# Editing a minibinder against a Methylobacterium tardum glycosyltransferase 2-like protein

The target was the glycosyltransferase 2-like domain-containing protein from Methylobacterium tardum.

Target sequence: MNTSGQTICLSMIVKNEAHCIRRCLDSVRPIIDHWVIVDTGSTDGTQDVIRSAMADLPGRLVERPWVDFAHNRSEALALARPHGTYSLIIDADDELVIPPGFTIPKLDIPSYSFTISDRHTEYARIQLVSNALSWC

Starting binder: SPLLPLTIVGYNLKKIAAHLAKTGMSKEEQLAHLRRKMAEMAAAGTLSDEDRRVFDGTMEVVRNA

Predicted starting complex, target first:
Amino acid sequence: MNTSGQTICLSMIVKNEAHCIRRCLDSVRPIIDHWVIVDTGSTDGTQDVIRSAMADLPGRLVERPWVDFAHNRSEALALARPHGTYSLIIDADDELVIPPGFTIPKLDIPSYSFTISDRHTEYARIQLVSNALSWC
Amino acid sequence: SPLLPLTIVGYNLKKIAAHLAKTGMSKEEQLAHLRRKMAEMAAAGTLSDEDRRVFDGTMEVVRNA
């Protein structure tokens, strides 16, 4: 929760990411207040890692069949929508880097971008989307 | 969209390769970039067996593009 009382819900789709998902989840914990993770058929223990890593935060692990990226992403966003002012989108194999002393400012537009980096090249992508401004 | 001062670091070599293909880099530059990234992950202890398989397959796709 930021100083304006706004909240962030993690929205993630995942399949077979047991080897890396804890790194991702640990990296986002400082800025999220709730989580919704949709597992689309993991068989490698991904669900157990999620339950362990997220046990102390309000959230839900949901099982859904894989259809296609657009369907499953939209479904995960819809499930997260009631649980925060904004939803954070991040893939299980990525890691969030938060600058020292950074806190979430007042958020007042439909979406925000983060820098995507492989530590050699960089580009911007929308990663934070408003739950209140739904048709954006 | 406005940029927040937050960075997502990517480790998925297939996703990295898909981005490099959009940058106008030559095939040779893309292969060199992927080798450098894989070596960085290995040195940092963050290269899994799955990452190794993805790297090998990705290099072959780029070579044959």

All structures and binding outcomes here were predicted from computer models, and none was measured.

## Variant 1: Met41Tyr

For Met41Tyr, predicted binding was much lower than for the starting design. Met41, in the binder's second helix, had no steady target contact, and the tyrosine only grazed target Arg119. Binder Asp51 gained a salt bridge to that arginine, but binder Val9, His33 and Arg36 lost their contacts with target Arg119, Asp118 and His120, respectively. The bulky ring may have disturbed the fit against this target loop. The starting design remained the current lead.

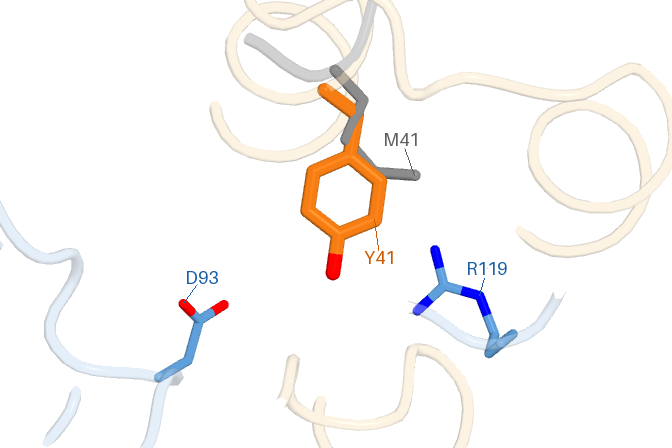
Met41Tyr near target Asp93 and Arg119, with the old binder laid onto the new pose, the old side chain in gray, the new one in orange and target residues in blue. Here and below, any dashes link polar atoms that lie close in one sampled model; the discussion ignores those that don't recur across predictions.

## Variant 2: Ser1Thr, Thr7Phe, Glu50Arg

Taken together, Ser1Thr, Thr7Phe and Glu50Arg were predicted to leave the binder holding much less tightly than the current lead. At the binder's N-terminus, threonine lay against target Ser111 without serine's hydrogen bond. Phe7, on the binder's strand, merely reproduced threonine's contacts, and Arg50 in the third helix hardly reached target Glu95. Contacts around target His120 also shifted, so no single edit could be blamed.

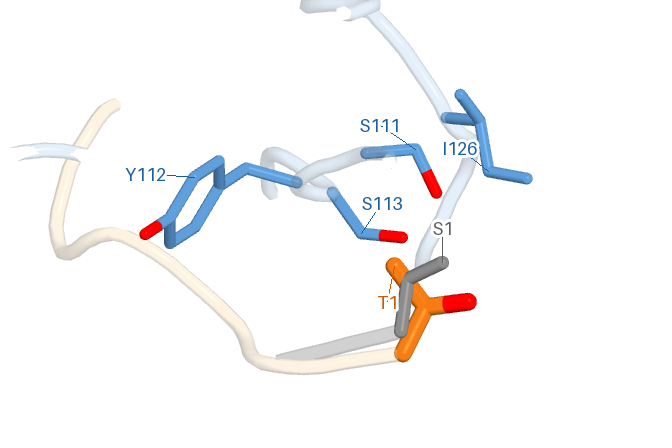
Ser1Thr beside target Ser111, Tyr112, Ser113 and Ile126.

## Variant 3: Val9Arg, Tyr11His, Thr46Lys

When the binder took on Val9Arg, Tyr11His and Thr46Lys, the result was a large improvement in predicted binding. Arg9 kept the strand's backbone hydrogen bond to target Glu95, then added a salt bridge to it and packing against target Val97, despite lying near the positive target Arg119. His11, in the following loop, preserved tyrosine's contacts with target Arg23 and Glu95. Loop position 46 had no steady contact before or after.

Elsewhere, binder Gly10 gained a backbone hydrogen bond to target Arg119, binder Leu20 met target His120, and binder His33 switched its hydrogen bond from target Asp118 to His120. The new salt bridge was a plausible contributor, though Val9Arg was not tested alone. All three edits were carried forward as the current lead.

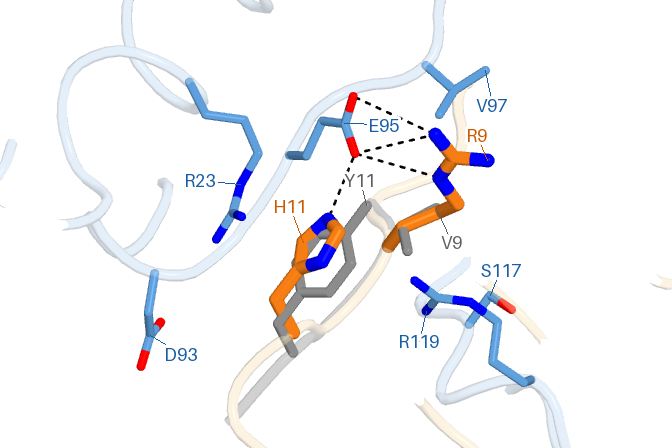
Val9Arg and Tyr11His with target Arg23, Glu95, Val97 and Arg119.

## Variant 4: Leu6Ala, Thr7Ile, His11Gln

With Leu6Ala, Thr7Ile and His11Gln installed, the design was predicted to be a far inferior binder, and it could not be placed reliably on the target. In the current lead, the strand residue Leu6 rested against target Ile98, Phe102 and Phe114, a hydrophobic patch that alanine would probably leave underfilled. The other edits might also have disturbed binder Thr7's backbone pairing with target Val97 or binder His11's hydrogen bond to target Glu95.

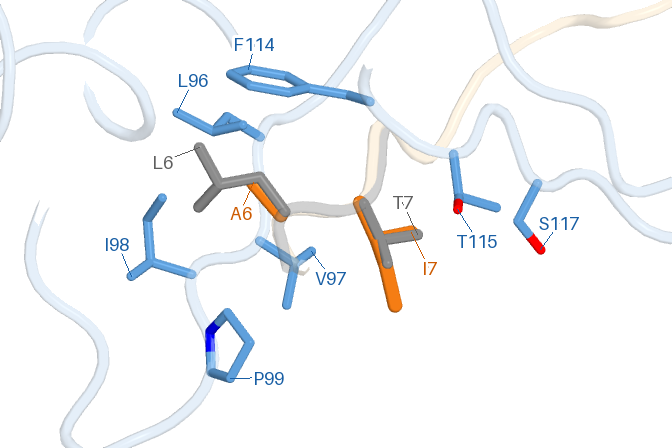
Leu6Ala and Thr7Ile near target Val97, Ile98, Phe114 and Thr115.

## Variant 5: Leu6Asp, Arg9Glu, Asp51Pro

Modelling Leu6Asp, Arg9Glu and Asp51Pro suggested much poorer binding, with no dependable bound arrangement. The old contacts pointed to a possible cost for each edit. Asp6 would put a charge into the hydrophobic patch, and Glu9 would face target Glu95 with a like charge. Pro51 would remove the current lead's salt bridge to target Arg119 and could distort the third helix.

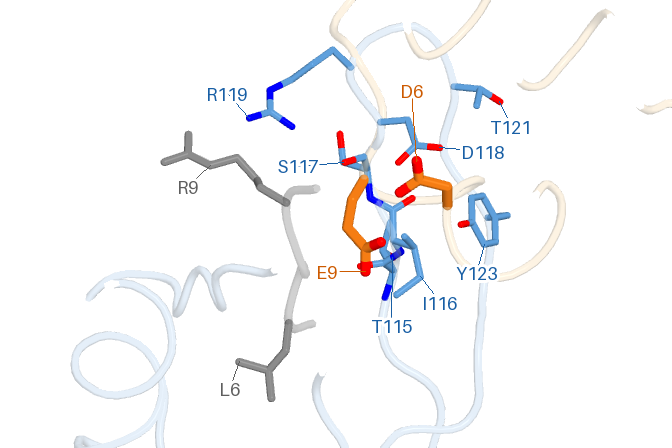
Arg9Glu and Leu6Asp, with the variant laid onto the earlier design's pose, near target Thr115, Ile116, Ser117 and Arg119.

## Variant 6: Lys37Gly

Lys37Gly appeared strongly detrimental to predicted binding. Lys37, in the second helix, had leaned on target His120, which glycine scarcely reached. Binder His11 also lost its hydrogen bond to target Glu95, and new backbone hydrogen bonds to target Asp118 did not compensate. Lost side-chain packing and glycine's tendency to loosen helices were both plausible causes.

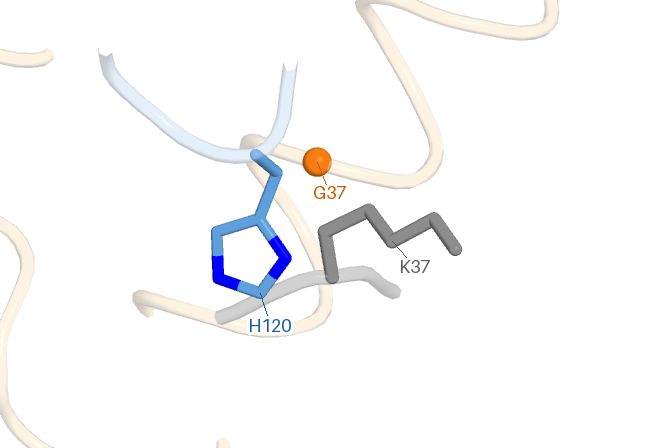
Lys37Gly next to target His120.

## Variant 7: Pro2Arg, Arg9Val, His11Arg

For Pro2Arg, Arg9Val and His11Arg, computed binding was much lower, and the binder's position was uncertain. Binder Pro2 had nestled against target Ile109 and Tyr112, a surface likely to suit its compact ring better than a long charged chain. Returning to Val9 removed the charge that paired with target Glu95, while Arg11 would bring a positive charge near target Arg23. Their separate costs were unknown.

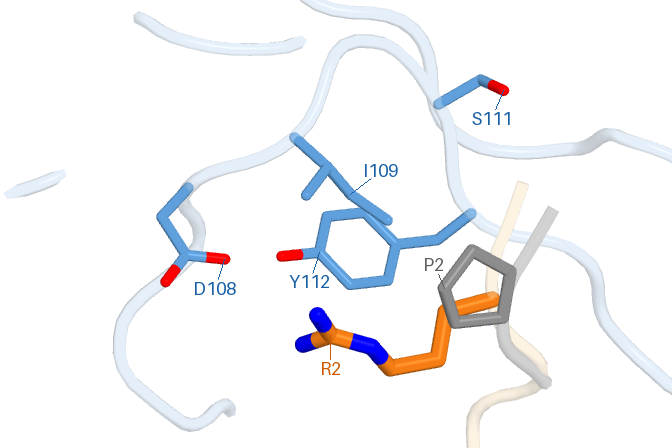
Pro2Arg near target Asp108, Ile109, Ser111 and Tyr112.

## Variant 8: Leu6Met

Taken alone, the Leu6Met variant was expected to bind about as tightly as the current lead. Methionine kept leucine's hydrophobic partners and its backbone bond to target Thr115, and also reached target Leu96 and Ile104. The patch seemed to accept another nonpolar chain of similar size, but the added contacts brought no clear benefit. Leu6 was retained.

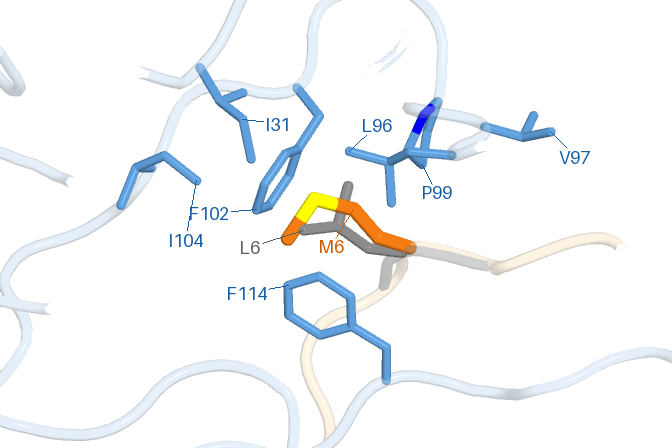
Leu6Met among target Leu96, Phe102, Ile104 and Phe114.

## Variant 9: Asp51Asn

Giving the binder Asp51Asn resulted in a large loss of predicted binding. Asp51, in the third helix, had formed a salt bridge with target Arg119, whereas asparagine made no lasting target contact. Binder Gly10 lost its bond to that arginine too, and binder His33 switched back from target His120 to Asp118. Because asparagine is about the same size but neutral, the charge probably helped position the binder on this loop.

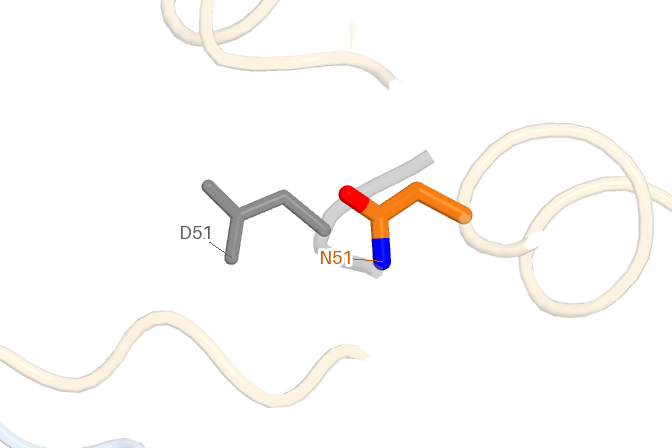
Asp51Asn, with the old binder laid onto the new pose and no target residue close enough to draw.

## Variant 10: Ile8Thr, Leu20Gln, Glu50Arg

With Ile8Thr, Leu20Gln and Glu50Arg in place, the binder was predicted to be far inferior, and no trustworthy complex emerged. Ile8, on the binder's strand, had sat among target Ile90, Asp94, Phe114, Ile116 and Gln127, where the smaller, polar threonine would offer less hydrophobic surface. Gln20 made a first-helix contact with target His120 polar, and Arg50 reversed a charge that had paired with target Arg119. Any of these could have contributed.

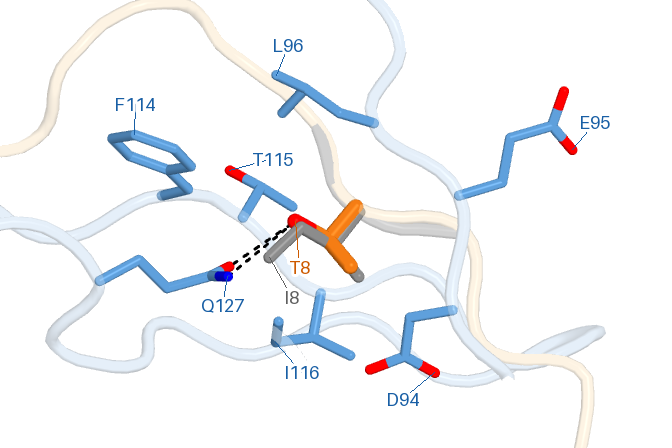
Ile8Thr near target Asp94, Phe114, Ile116 and Gln127.

## Variant 11: Pro5Ile, Ile8Met, Ile16Lys

Evaluating Pro5Ile, Ile8Met and Ile16Lys suggested much poorer predicted binding, without a reliable placement from which to read new contacts. Binder Pro5 had touched target Phe102 and may have stiffened the approach to the strand. Met8 stayed hydrophobic but lacked isoleucine's branched shape. Lys16, in the first helix, might have been expected to pair with target Asp118, yet any such benefit did not rescue the combination.

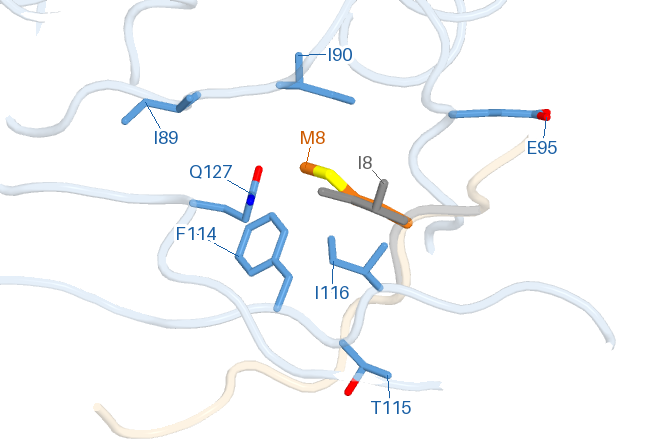
Ile8Met among target Ile90, Phe114, Ile116 and Gln127.

## Variant 12: Arg9Glu, Asn12Val, Lys15Tyr

Arg9Glu, Asn12Val and Lys15Tyr appeared highly detrimental to modelled binding, leaving the bound geometry unresolved. All three original residues had engaged an acidic stretch of the target: Arg9 paired with target Glu95, Asn12 hydrogen-bonded to target Asp93, and Lys15 bridged target Asp91 and Asp93. Losing the positive charges and the amide, while adding a negative charge, probably spoiled that match.

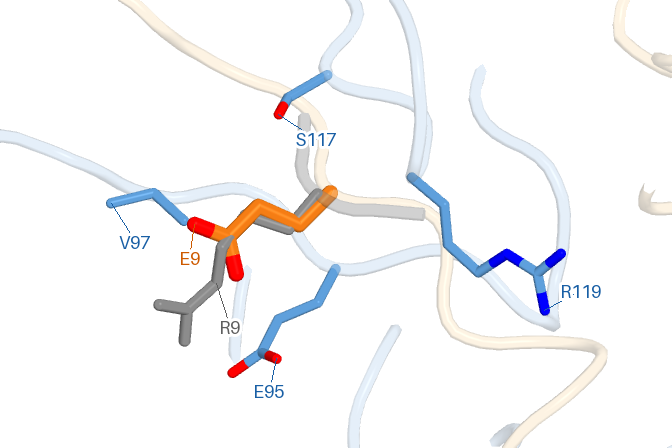
Arg9Glu beside target Glu95, Val97, Ser117 and Arg119.

## Variant 13: Leu3Phe, Leu20Phe, Met41Lys

For Leu3Phe, Leu20Phe and Met41Lys, expected binding was much lower, and the binder found no convincing position. Binder Leu3 had lain against target Ser113 and Phe114, and binder Leu20 against target His120, so larger rings may have fitted poorly. Lys41 could have been repelled by target Arg119. The available contacts did not settle the cause.

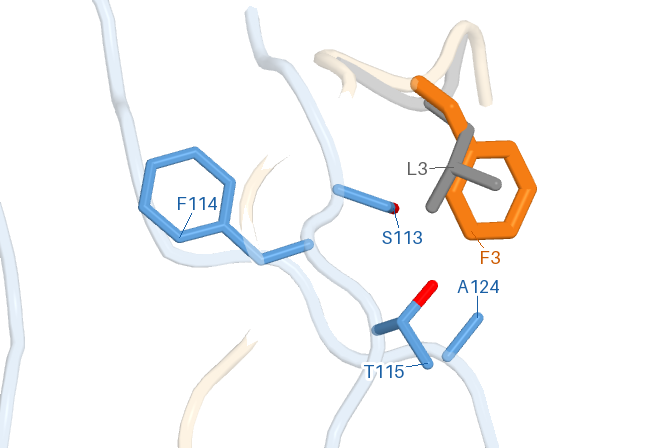
Leu3Phe near target Ser113, Phe114, Thr115 and Ala124.

## Variant 14: Leu4Phe, Leu6Met, Ile16Met

The variant combining Leu4Phe, Leu6Met and Ile16Met was predicted to bind much less tightly than the current lead. Phe4, in the N-terminal loop, kept leucine's contacts with target Pro105, Tyr112 and Phe114 and reached further hydrophobic residues, but Met6 lost the backbone bond to target Thr115. Met16 gained a backbone bond to target His120, while binder His33 lost its hydrogen bond there.

Since Leu6Met alone had been neutral, the other edits or the combination were the likelier cause. Phe4 and Met6 may have crowded each other, compromising strand pairing even as they touched more of the target.

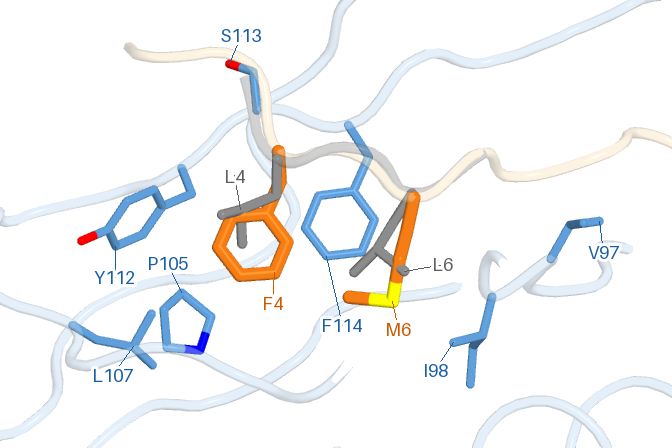
Leu4Phe and Leu6Met with target Ile98, Pro105, Leu107, Tyr112 and Phe114.

## Variant 15: Gly10Tyr, His11Tyr, Asp51Trp

When the binder took on Gly10Tyr, His11Tyr and Asp51Trp, the computed result was a large loss of binding. Tyr10, just past the strand, added packing against target Asp94, Ile116 and Asp118 and a hydrogen bond to target Arg125. Tyr11 kept histidine's partners. Trp51, however, lost the salt bridge to target Arg119 and found no stable replacement. That echoed Asp51Asn and could explain the outcome, although a cost from the tyrosines was not excluded.

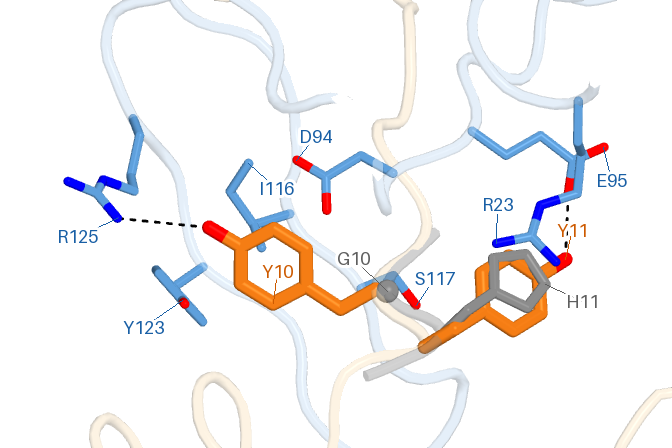
Gly10Tyr and His11Tyr near target Arg23, Asp94, Glu95, Ile116 and Arg125.

## Variant 16: Gly10Asn

Modelling Gly10Asn suggested better binding to the target. Asparagine kept glycine's backbone hydrogen bonds to target Ser117 and Arg119 and added a hydrogen bond to target Asp118. Binder Arg9 gained packing against target Glu95, though binder Glu50 lost its salt bridge with target Arg119. The small amide probably helped by donating to a nearby carboxylate without disturbing the backbone pairing. This variant became the current lead.

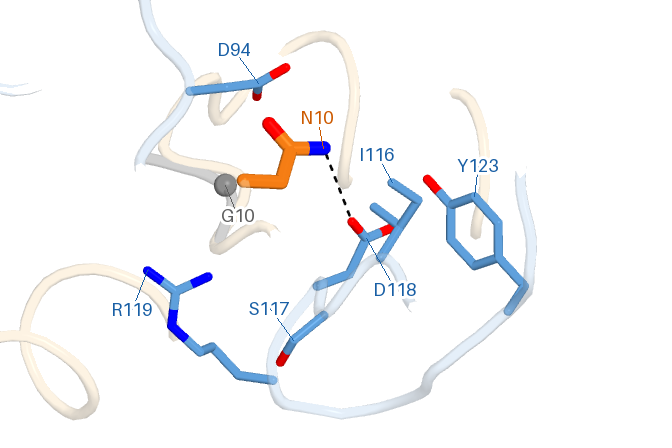
Gly10Asn beside target Ser117, Asp118 and Arg119.

## Variant 17: Ile16Asn

Ile16Asn appeared strongly detrimental to predicted binding. Asn16 still touched target Asp118 and gained a backbone hydrogen bond to target His120, but binder His33 lost both its packing and its hydrogen bond with that histidine. Binder Arg9 also lost its packing against target Glu95. Isoleucine's branched, nonpolar shape may have supported the helices against the target loop, which would also fit the losses in variants containing Lys16 or Met16. The edit was not kept.

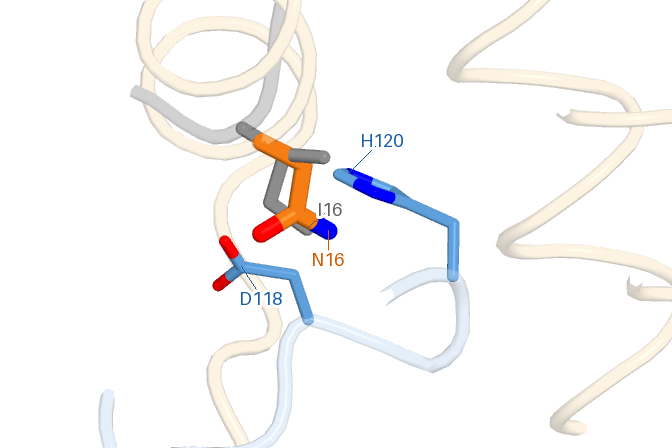
Ile16Asn near target Asp118 and His120.

## The final design and what the target wants

The best design was variant 16, carrying Val9Arg, Gly10Asn, Tyr11His and Thr46Lys. It was predicted to bind far better than the start, with a confidently modelled interface.

Final binder: SPLLPLTIRNHNLKKIAAHLAKTGMSKEEQLAHLRRKMAEMAAAGKLSDEDRRVFDGTMEVVRNA

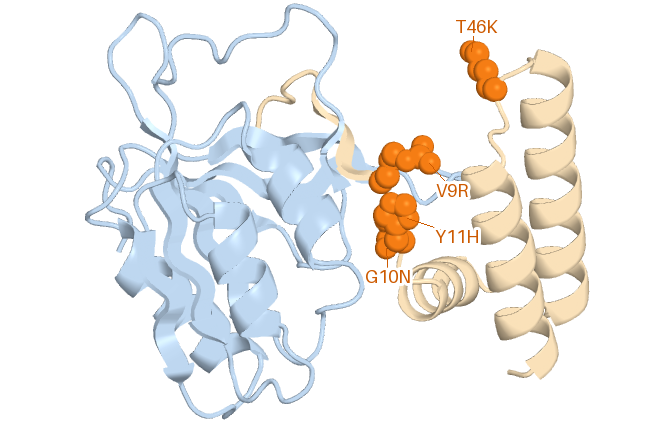
The whole final complex, with the target in pale blue, the binder in pale orange and side chains that differ from the start as orange spheres.

The predictions favored an extended binder N-terminus whose backbone paired with target Ser113, Thr115 and Ser117 on one side and target Glu95 and Val97 on the other. Binder Pro2, Leu4, Leu6 and Ile8 supplied hydrophobic packing along it. Position 6 accepted methionine, whereas combinations placing small, polar or charged residues at 6 or 8 fared badly.

Beyond that segment, they favored complementary polar groups: binder Arg9 and His11 at target Glu95, binder Asn10 at target Asp118, and binder Asn12 and Lys15 at target Asp93 and Asp91. Single edits gave the clearest support for a small amide at 10, isoleucine at 16, lysine over glycine at 37 beside target His120, and a negative charge at 51 facing target Arg119.

The predictions argued against tyrosine at 41, against combinations that made position 9 acidic, and against accepting extra contacts at the expense of strand pairing or the hold on target Arg119 and His120.